What a TetR-family regulator asks of a small binder

Our target is a transcriptional regulator of the TetR/AcrR family from Actinomycetes, possibly just one domain of it. Proteins of this family bind DNA and typically switch genes off until a small molecule releases them.

Target sequence: MPRFVDPVERRNAVGQAVWRVVKRSGLAGASVRAVAEEAGLSTGSLRHYFKEQRGLQRYAFELILERYEQRLTRIDPALPLREQIEEALWALLPVNPEQITEEQVRLEFLIQSRLDPELAVLAADDRAQAVRLTREAIIALRDAGQAPPGVDVEATALELLALVDGLAQAVALSPESMPAERLRQALRRWLDNLAGSGPIGAER

Where does the binder sit? Mostly on helices of the target. There is a greasy stretch that includes L72, L81, I85, A88, L133 and A137, and around it a good deal of charge: E62, E66, E69, E136 and D143 are acidic, R132 is basic. Two loops complete the site, one with P2, R3 and F4, the other with I75, D76 and P77.

The binder is a 75-residue miniprotein whose long first helix supplies most of the contacts, helped by its second helix and the loop after it.

Starting design: MDAPTKVFPAAILFIAFERLRREVRAANGTTGPNPAEDEAVIREVIRRYRRLHGGVSPETGEQLADLVRAFKRAA

Here is the predicted structure of the unmutated complex.
């Protein structure tokens, strides 16, 4: 029988150290030595778990993905479908200082993964999950009569994901210019337009 | 009458399944198909969700199982 390791206790101390180092010095600065010093561990002790820097970089990204999953799974399934989807899209957006840091680190990881095939696998998995979530959101809205019956699910999901990605990047790069209320209004407007409500003042 | 909602929580639970499956496979050194391990991951995902929300609708559980089967066929 498979056993489930409790990742929370092992990750809390090392994960916090990795997080502080990455926030301060970027993913490139998250060496075994730097993280061990931050955590108050010997490098030998840390190398028992993380042989090289790539493992720490992978671990930092996995912590971000776990935080996304936790935000998604906490959404109340008794909410109306429209509200569940709004909350799911909101969970993908950096709306507080910690989440802004997460998005900055995520963007750095994605850029670095282009040059590292082992990291690229995890980056591709993250992308595939986002694509699935947006596709399933469009399908659920269509089936509930809250999107056109003939909606192009693939194209519409691509547009939604592009909106979420663009908003997240804008917040990560210019957090002071992107208040959370503006992000929520952008999502609501997009969903209203999908349901057949036109924007006020829309033209041909 | 069509079911009004393809269960959106099942899509969220599928994300949790993929993540936990990756962790379990890495911890156990699994490199090929392992249906018993995947079933244990599904049960654990449902157990965690039940703990958070007090229950899991039968429709959500069934649709998660369907998503997992479709995922495994495509792999």
């Amino acid at each position: 029988m498979p056993r489930f390791v409790d990742p929370v206790e092992r990750r809390n101390a090392v994960g916090q150290a990795v997080w502080r180092v990455v926030k301060r010095s970027g993913l490139a600065g998250a060496s075994v030595r730097a993280v061990a010093e931050e955590a108050g561990l010997s490098t030998g002790s840390l190398r028992h778990y993380f042989k090289e820097q790539r493992g720490l970089q992978r671990y930092a990204f996995e912590l971000i993905l776990e935080r996304y999953e936790q935000r998604l799974t906490r959404i109340d399934p008794a909410l109306p479908l429209r509200e569940q989807i709004e909350e799911a899209l909101w969970a993908l957006l950096p709306v507080n200082p910690e989440q802004i840091t997460e998005e900055q680190v995520r963007l750095e990881f994605l850029i670095q993964s282009r040059l590292d095939p082992e990291l690229a696998v995890l980056a591709a998995d993250d992308r595939a999950q986002a694509v699935r979530l947006t596709r399933e959101a469009i399908i659920a809205l269509r089936d509930a009569g809250q999107a056109p019956p003939g909606v192009d699910v693939e194209a519409t999901a691509l547009e939604l994901l592009a909106l979420v990605d663009g908003l997240a990047q804008a917040v990560a790069l210019s957090p002071e210019s992107m208040p959370a209320e503006r992000l929520r209004q952008a999502l609501r407007r997009w969903l209203d337009n999908l349901a057949g409500s036109g924007p006020i003042g829309a033209e041909r | 009458m069509d079911a009004p909602t393809k269960v959106f929580p099942a899509a969220i639970l599928f994300i949790a399944f993929e993540r936990l499956r990756r962790e379990v496979r890495a911890a156990n050194g699994t490199t090929g198909p392992n249906p018993a391990e995947d079933e244990a991951v599904i049960r654990e995902v449902i157990r965690r969700y039940r703990r958070l929300h007090g229950g899991v609708s039968p429709e959500t559980g069934e649709q998660l199982a369907d998503l997992v089967r479709a995922f495994k066929r495509a792999a």

Everything here is computed, not measured: structures are predicted, and each verdict comes from scoring those predictions, with no laboratory test behind it. At each step we compare a variant with the best design so far, and its mutations are carried forward only if it does better.

Is binding to the target enhanced by the variant with A11->V, I15->T and Y49->H? No, predicted binding is greatly diminished, and the starting design stands. In that design, binder A11 touches the target's E136, I15 rests on L133, and Y49, in the second helix, lies against T73 and P77. The variant has no placement the model trusts, so we have no new contacts to read. Perhaps polar threonine suits greasy L133 less well than isoleucine does, but three mutations came together and none can be singled out.

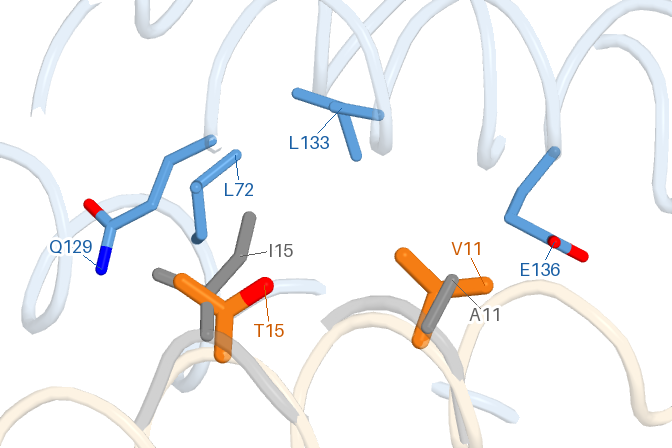
A11->V and I15->T laid onto the earlier design's pose, with the old side chains gray, the new ones orange, and target residues L72, Q129, L133 and E136 blue. These views use one predicted model apiece and draw its polar contacts as dashes; the text counts only contacts that most of the models share.

Does changing E18->M, V24->Y and A36->E weaken the interaction between the binder and the target? No, the interaction is predicted to tighten, and all three mutations are carried forward. Binder E18 touched the target's Q129 and formed a salt bridge with R132; M18 keeps Q129 and gives up the salt bridge. V24 lay against F4, while Y24 has no lasting contact. Position 36 touches nothing before or after. So the listed contacts do not explain this gain.

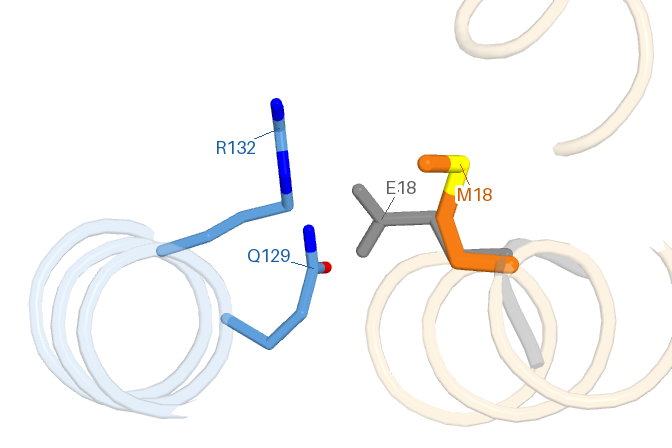
E18->M, shown with target residues Q129 and R132.

Does the pair P9->V and Y49->Q cost us anything in binding to the target? No, it gains binding, by prediction, and both mutations join the best design so far. Binder P9 made only slight contact with the target's Q84, whereas V9 rests on P77. Y49 loses its hold on P77 when it becomes glutamine, keeping a light touch on T73. Elsewhere, binder P4 now reaches A140 and D143, and R19 reaches L65. Valine against proline is a reasonable greasy match, which may help, though the two mutations were not tried apart.

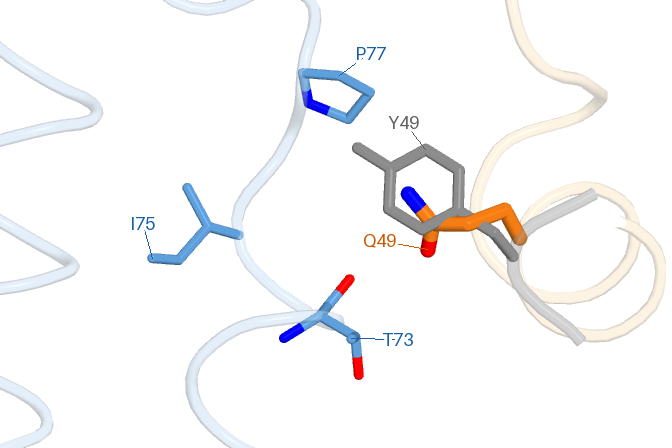
Y49->Q, shown with target residues T73, I75 and P77.

I'd welcome your opinion on whether R22->L with H53->T pushes the affinity of the binder up or down. Down, and by a large margin in the prediction; neither mutation is kept. Binder R22 lies against the target's E62 and L122 and forms salt bridges with E62 and D125. H53, in the loop after helix 2, uses its side chain to hydrogen-bond to the backbone of T73 and I75, and also touches R74 and P77. The variant's placement is unreliable. A likely contributor is that leucine has no charge to offer two acids, but the histidine changed too.

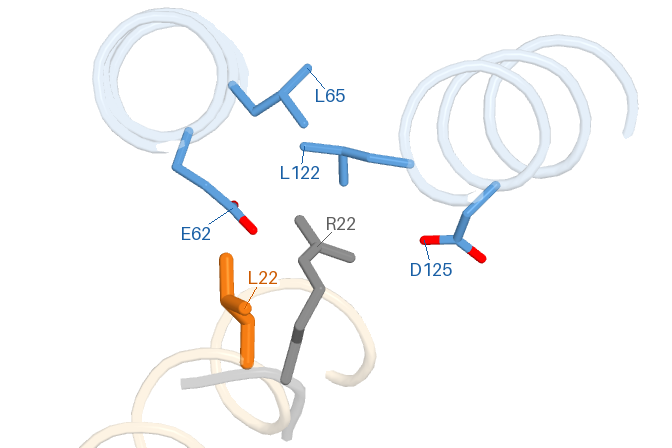
R22->L laid onto the earlier design's pose, shown with target residues E62, L65, L122 and D125.

Is binding enhanced by F8->I, A11->I and L52->F together? No, it is predicted to be much diminished, and the best design so far is unchanged. Binder F8 is the broadest contact we have, covering the target's L81, Q84, I85, A88, L133, E136 and A137. A11 touches E136, and L52, in helix 2, touches T73. The model finds no dependable pose for the variant. Isoleucine is smaller than phenylalanine and may cover less of that surface, though this step cannot separate it from its two companions.

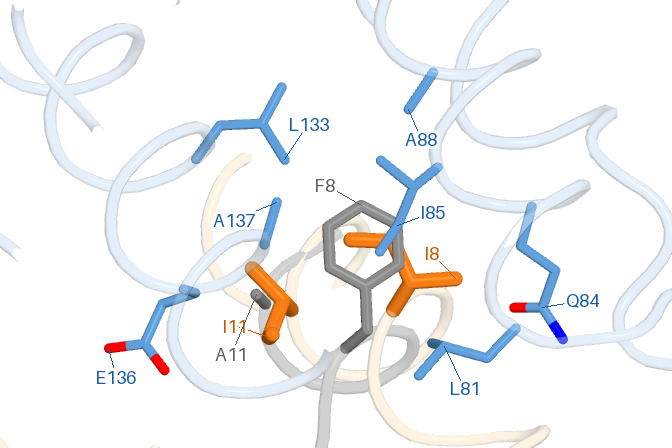
F8->I and A11->I, shown with target residues L81, Q84, I85, A88, L133, E136 and A137.

Does replacing P4->I and T5->I weaken the interaction? Yes, the model expects it to weaken greatly, and we discard both. Yet look at the contacts: I4 keeps the target's A140, D143 and A144 and even adds L81, while I5, like T5 before it, makes only slight contact, near P77, L79 and Q84. The losses appear elsewhere. Binder R19 no longer touches E66 or forms its salt bridge with E69, and H53 loses its hydrogen bond to the backbone of I75. Losing a charge pair may be part of the cost, but why these mutations would disturb R19 is not clear from the contacts.

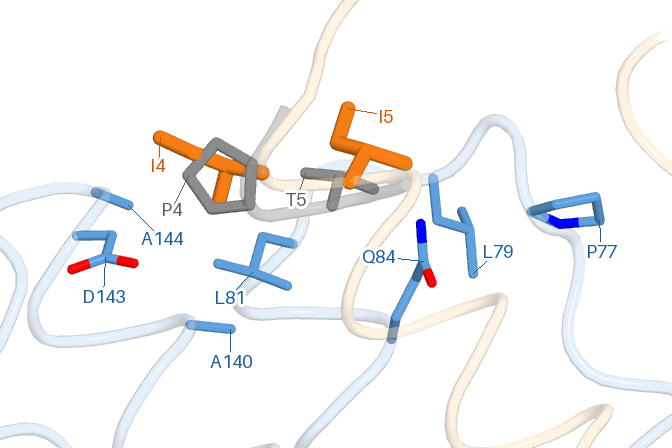
P4->I and T5->I, shown with target residues P77, L79, L81, Q84, A140, D143 and A144.

Do I12->F and R22->K cost us anything? Yes, some binding is lost, according to the prediction, so the earlier residues stay. Binder F12 touches the same target residues as I12 did, L72 and T73. K22, however, has no lasting contact, where R22 had E62, L122 and D125. Contacts shift elsewhere too: V9 leaves P77, while R19 gains a salt bridge with E66. Lysine keeps the positive charge, so charge alone may not be enough at position 22, although I12->F could share the blame.

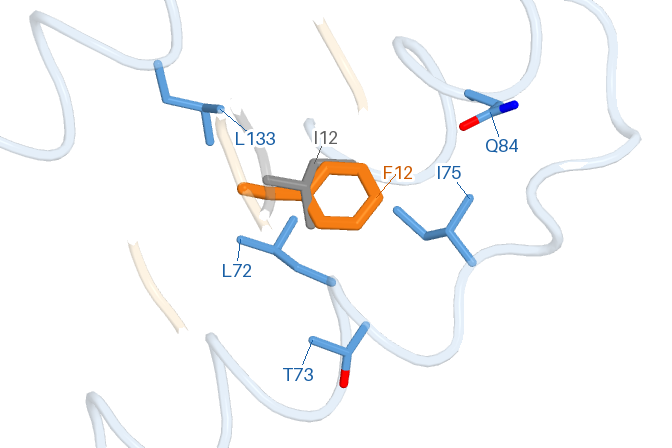
I12->F, shown with target residues L72, T73, I75, Q84 and L133.

Now R19->L, R43->L and L52->I: do you think they push the affinity up or down? Down, and far down, in the model's view; none is adopted. Binder R19 rests on the target's L65, E66 and E69 and forms a salt bridge with E69. L19 touches Y68, E69 and Q129 instead. Position 43 has no lasting contact either way, and I52 moves from T73 to R74. Binder R22 also loses E62. The plainest inference is that uncharged leucine cannot replace arginine's pairing with E69, but the three mutations were tried only together.

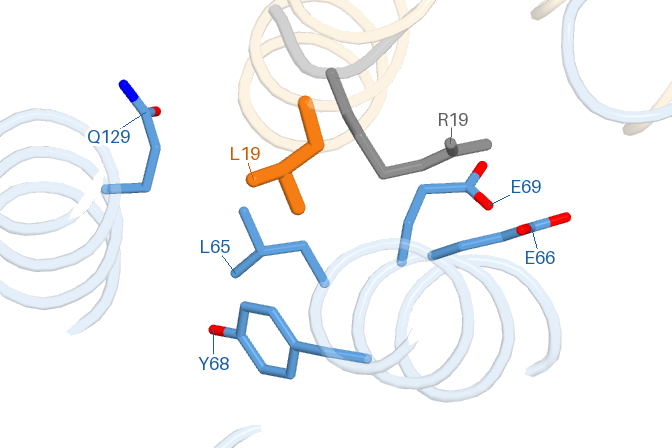
R19->L, shown with target residues L65, E66, Y68, E69 and Q129.

Is binding enhanced by R22->Y and E37->R? No, predicted binding drops sharply, and the best design so far keeps its arginine and glutamate. We have met binder R22 already, with its salt bridges to the target's E62 and D125. E37, in helix 2, touches F4. The variant gives no trustworthy pose. Tyrosine, being neutral, cannot form those salt bridges, which may matter here, but the charge reversal at position 37 came with it.

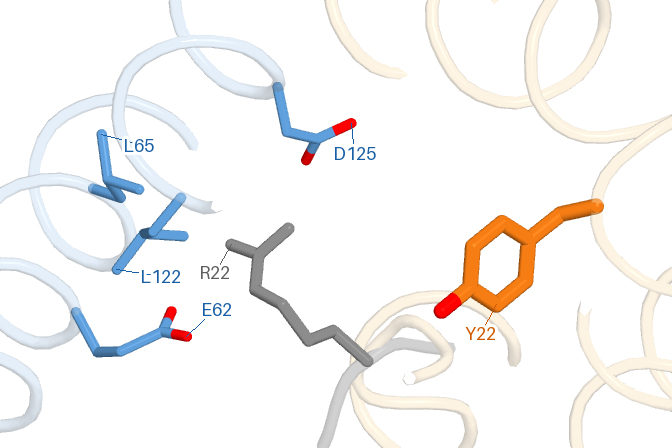
R22->Y laid onto the earlier design's pose, shown with target residues E62, L65, L122 and D125.

Does the set P4->F, F8->V and F14->L weaken the interaction? Yes, a large loss is predicted, and all three are dropped. Binder P4 sits against the target's A140, D143 and A144, F8 spans its wide greasy patch, and F14 lies on R132. None of these contacts can be followed into the variant, whose pose is unreliable. Valine is much smaller than phenylalanine and probably leaves part of the patch uncovered, though again we cannot apportion the loss.

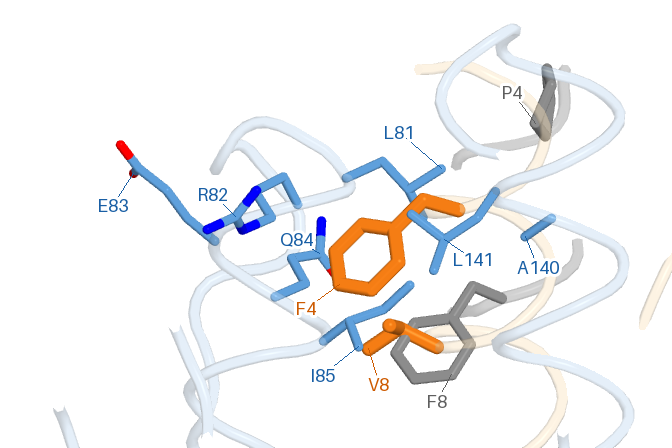
P4->F and F8->V laid onto the earlier design's pose, shown with target residues L81, R82, E83, Q84, I85, A140 and L141.

Do T5->F, R43->A and Q49->S cost us anything? Yes, much of the binding is lost, the model predicts, and the best design so far remains. That may surprise you, because the old contacts are modest: binder T5 only grazes the target's P77, L79, L81 and Q84, Q49 grazes T73, and R43 touches nothing lasting. Phenylalanine is far bulkier than threonine and may crowd its neighbors, but the contacts themselves do not settle the matter.

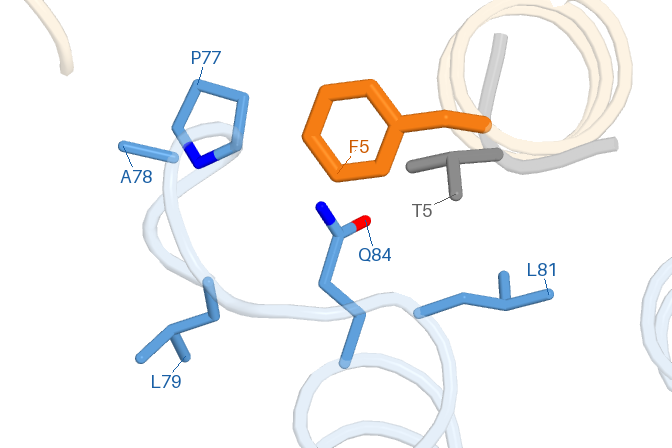
T5->F, shown with target residues P77, A78, L79, L81 and Q84.

What of P4->G, A16->L and L67->M: affinity up or down? Down, to a plain degree, by prediction, so we leave them out. Binder G4 keeps only a slight touch on the target's A140 and loses D143 and A144. L16 holds on to E69 and adds T73, and M67 grazes E136 just as L67 did. Glycine has no side chain with which to cover the surface, a probable part of the loss. Still, R22 also stops resting on E62, and the mutations were not separated.

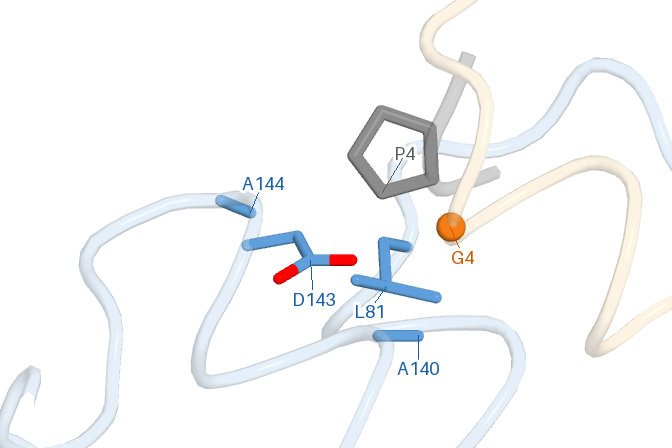
P4->G, shown with target residues L81, A140, D143 and A144.

Is binding enhanced when P4->W and N28->W are made together? No, it is expected to be far weaker, and neither is retained. Binder P4 has its place by the target's A140, D143 and A144, while N28, late in helix 1, touches F4. With two tryptophans the model reaches no convincing pose. Tryptophan is far larger than proline and may not fit where P4 sits, but N28->W could be equally at fault.

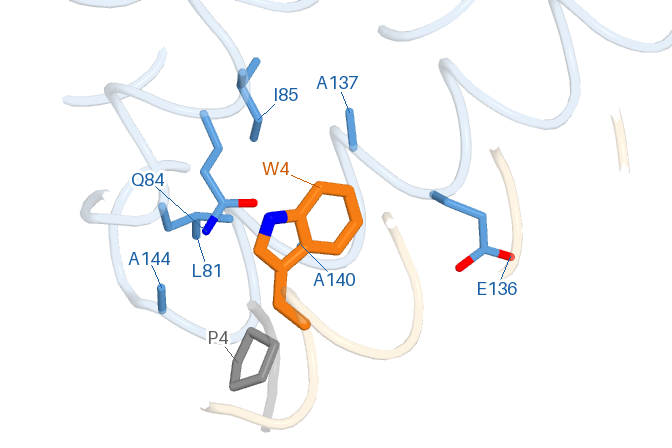
P4->W, shown with target residues L81, Q84, I85, E136, A137, A140 and A144.

Does the trio F8->M, F14->Y and R22->S weaken the interaction? No, the predicted interaction is essentially unaffected, and with no gain the best design so far stays as it is. Binder M8 keeps the target's L81, I85, L133 and A137 but gives up Q84, A88 and E136. Y14 still lies on R132. S22 has no lasting contact, and R19 loses its salt bridge with E69. Methionine is also sizeable and greasy, which may be why it serves at position 8. Why losing the arginine contacts costs nothing here, the contacts do not say.

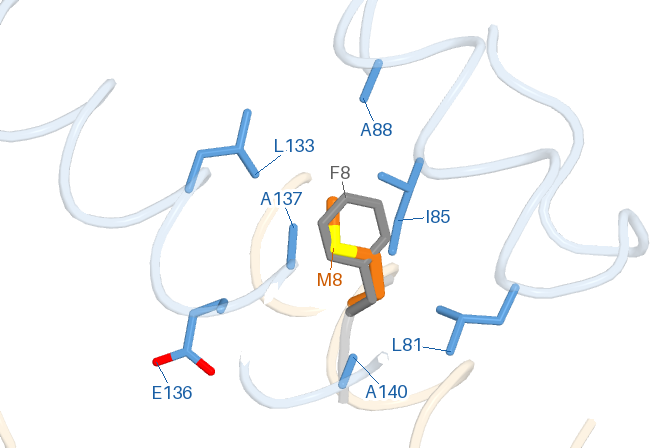
F8->M, shown with target residues L81, I85, A88, L133, E136, A137 and A140.

Do Y24->L and Q49->Y cost us anything? No, the prediction is a gain in binding, and both are carried forward. In the best design so far, binder Y24 had come to rest on the target's F4; L24 touches both P2 and F4. Y49, the residue we started with, again lies against T73 and P77. Nearby, L20 and V41 now reach F4, and A40 reaches P2, while V9 lets go of P77. Greasy leucine is a natural partner for proline and phenylalanine, a likely part of the gain, shared in unknown proportion with Y49.

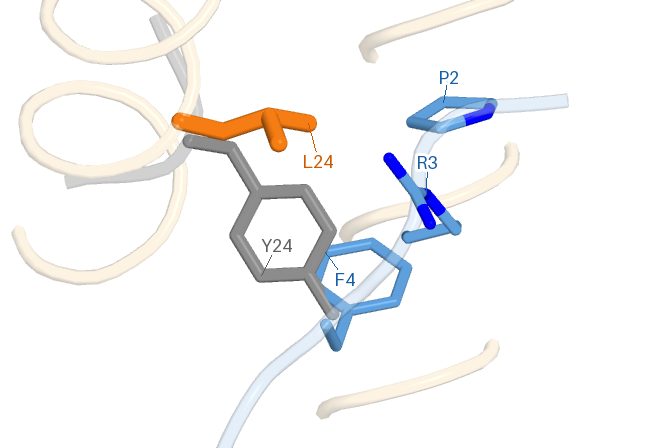
Y24->L, shown with target residues P2, R3 and F4.

And L24->E with Y49->N, up or down? Down, and steeply, in the prediction, so the leucine and tyrosine stay. These are the two positions just changed: binder L24 on the target's P2 and F4, Y49 on T73 and P77. The variant's pose cannot be trusted. A charged glutamate is probably a poor neighbor for that greasy pair, though the loss of the tyrosine ring is not ruled out.

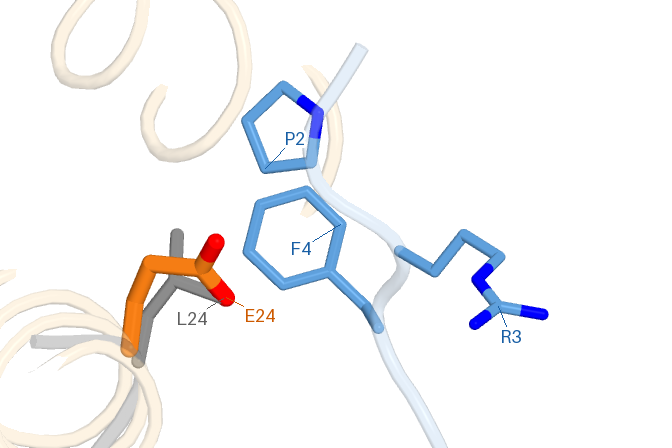
L24->E laid onto the earlier design's pose, shown with target residues P2, R3 and F4.

Is binding enhanced by R22->W and R48->L? No, it is predicted to be greatly diminished, and both arginines remain. In the current best, binder R22 rests on the target's E62 and L122 and pairs with E62, while R48 only brushes F4 and D6. No reliable pose emerges for the variant. Tryptophan is large but neutral, so it cannot supply the salt bridge, one plausible reason among others.

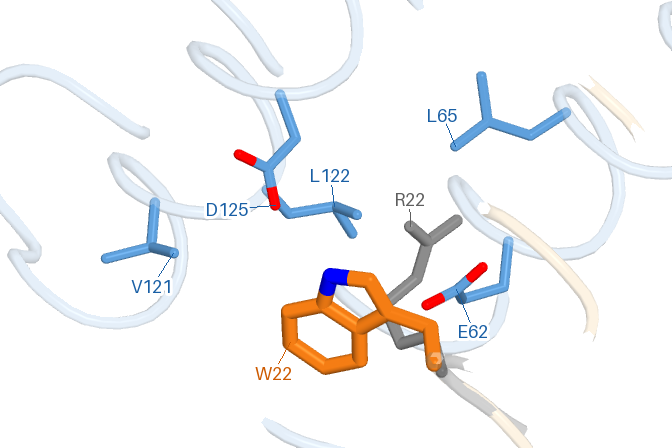
R22->W laid onto the earlier design's pose, shown with target residues E62, L65, V121, L122 and D125.

So which design is the overall best? It is the one that gained Y24->L and Q49->Y. Relative to the start it carries four mutations, P9->V, E18->M, V24->L and A36->E, with Y49 back to its original residue. It is predicted to bind far better than the starting design, in a confidently modelled pose.

Final design: MDAPTKVFVAAILFIAFMRLRRELRAANGTTGPNPEEDEAVIREVIRRYRRLHGGVSPETGEQLADLVRAFKRAA

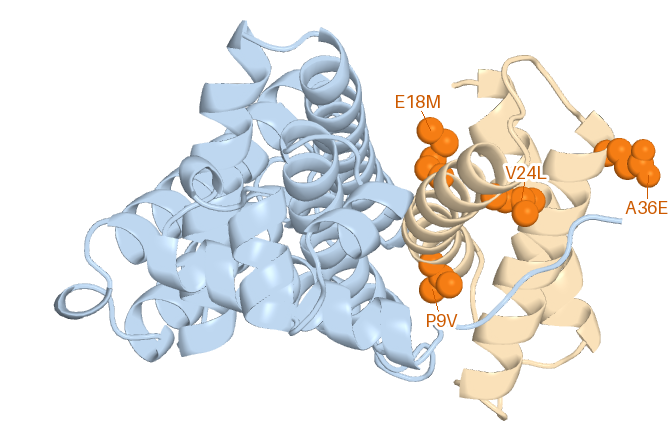
The whole final complex, with the target pale blue, the binder pale orange, and the side chains that differ from the start shown as orange spheres.

What, then, does this target want from a binder? The predictions favor a first helix with a greasy face. At position 8 they favor a large greasy side chain: phenylalanine serves, methionine held up in one combination, and the sets with isoleucine or valine fell away. Isoleucine is the safe choice at 12 and 15. Position 24, facing the target's P2 and F4, favors leucine, and the set that put glutamate there did badly. Position 4 favors proline, since sets with glycine, isoleucine, phenylalanine or tryptophan all lost. Small residues are favored at 5, 11 and 16, where every set with a bulkier one lost.

The acidic rim favors arginine at 19, facing E69, and at 22, facing E62. Keep some doubt about 22: leucine, tyrosine, tryptophan and lysine all came with losses, yet serine came with none. In the second helix, tyrosine at 49 looks best, glutamine was tolerated, and sets with histidine, serine or asparagine failed. Leucine at 52 and histidine at 53 are also best left alone. What to avoid, then, is bulk at the small positions, charge against P2 and F4, and neutral replacements for the arginines. Most of these mutations were tried in company, so treat each lesson as a predicted preference, not a proven rule.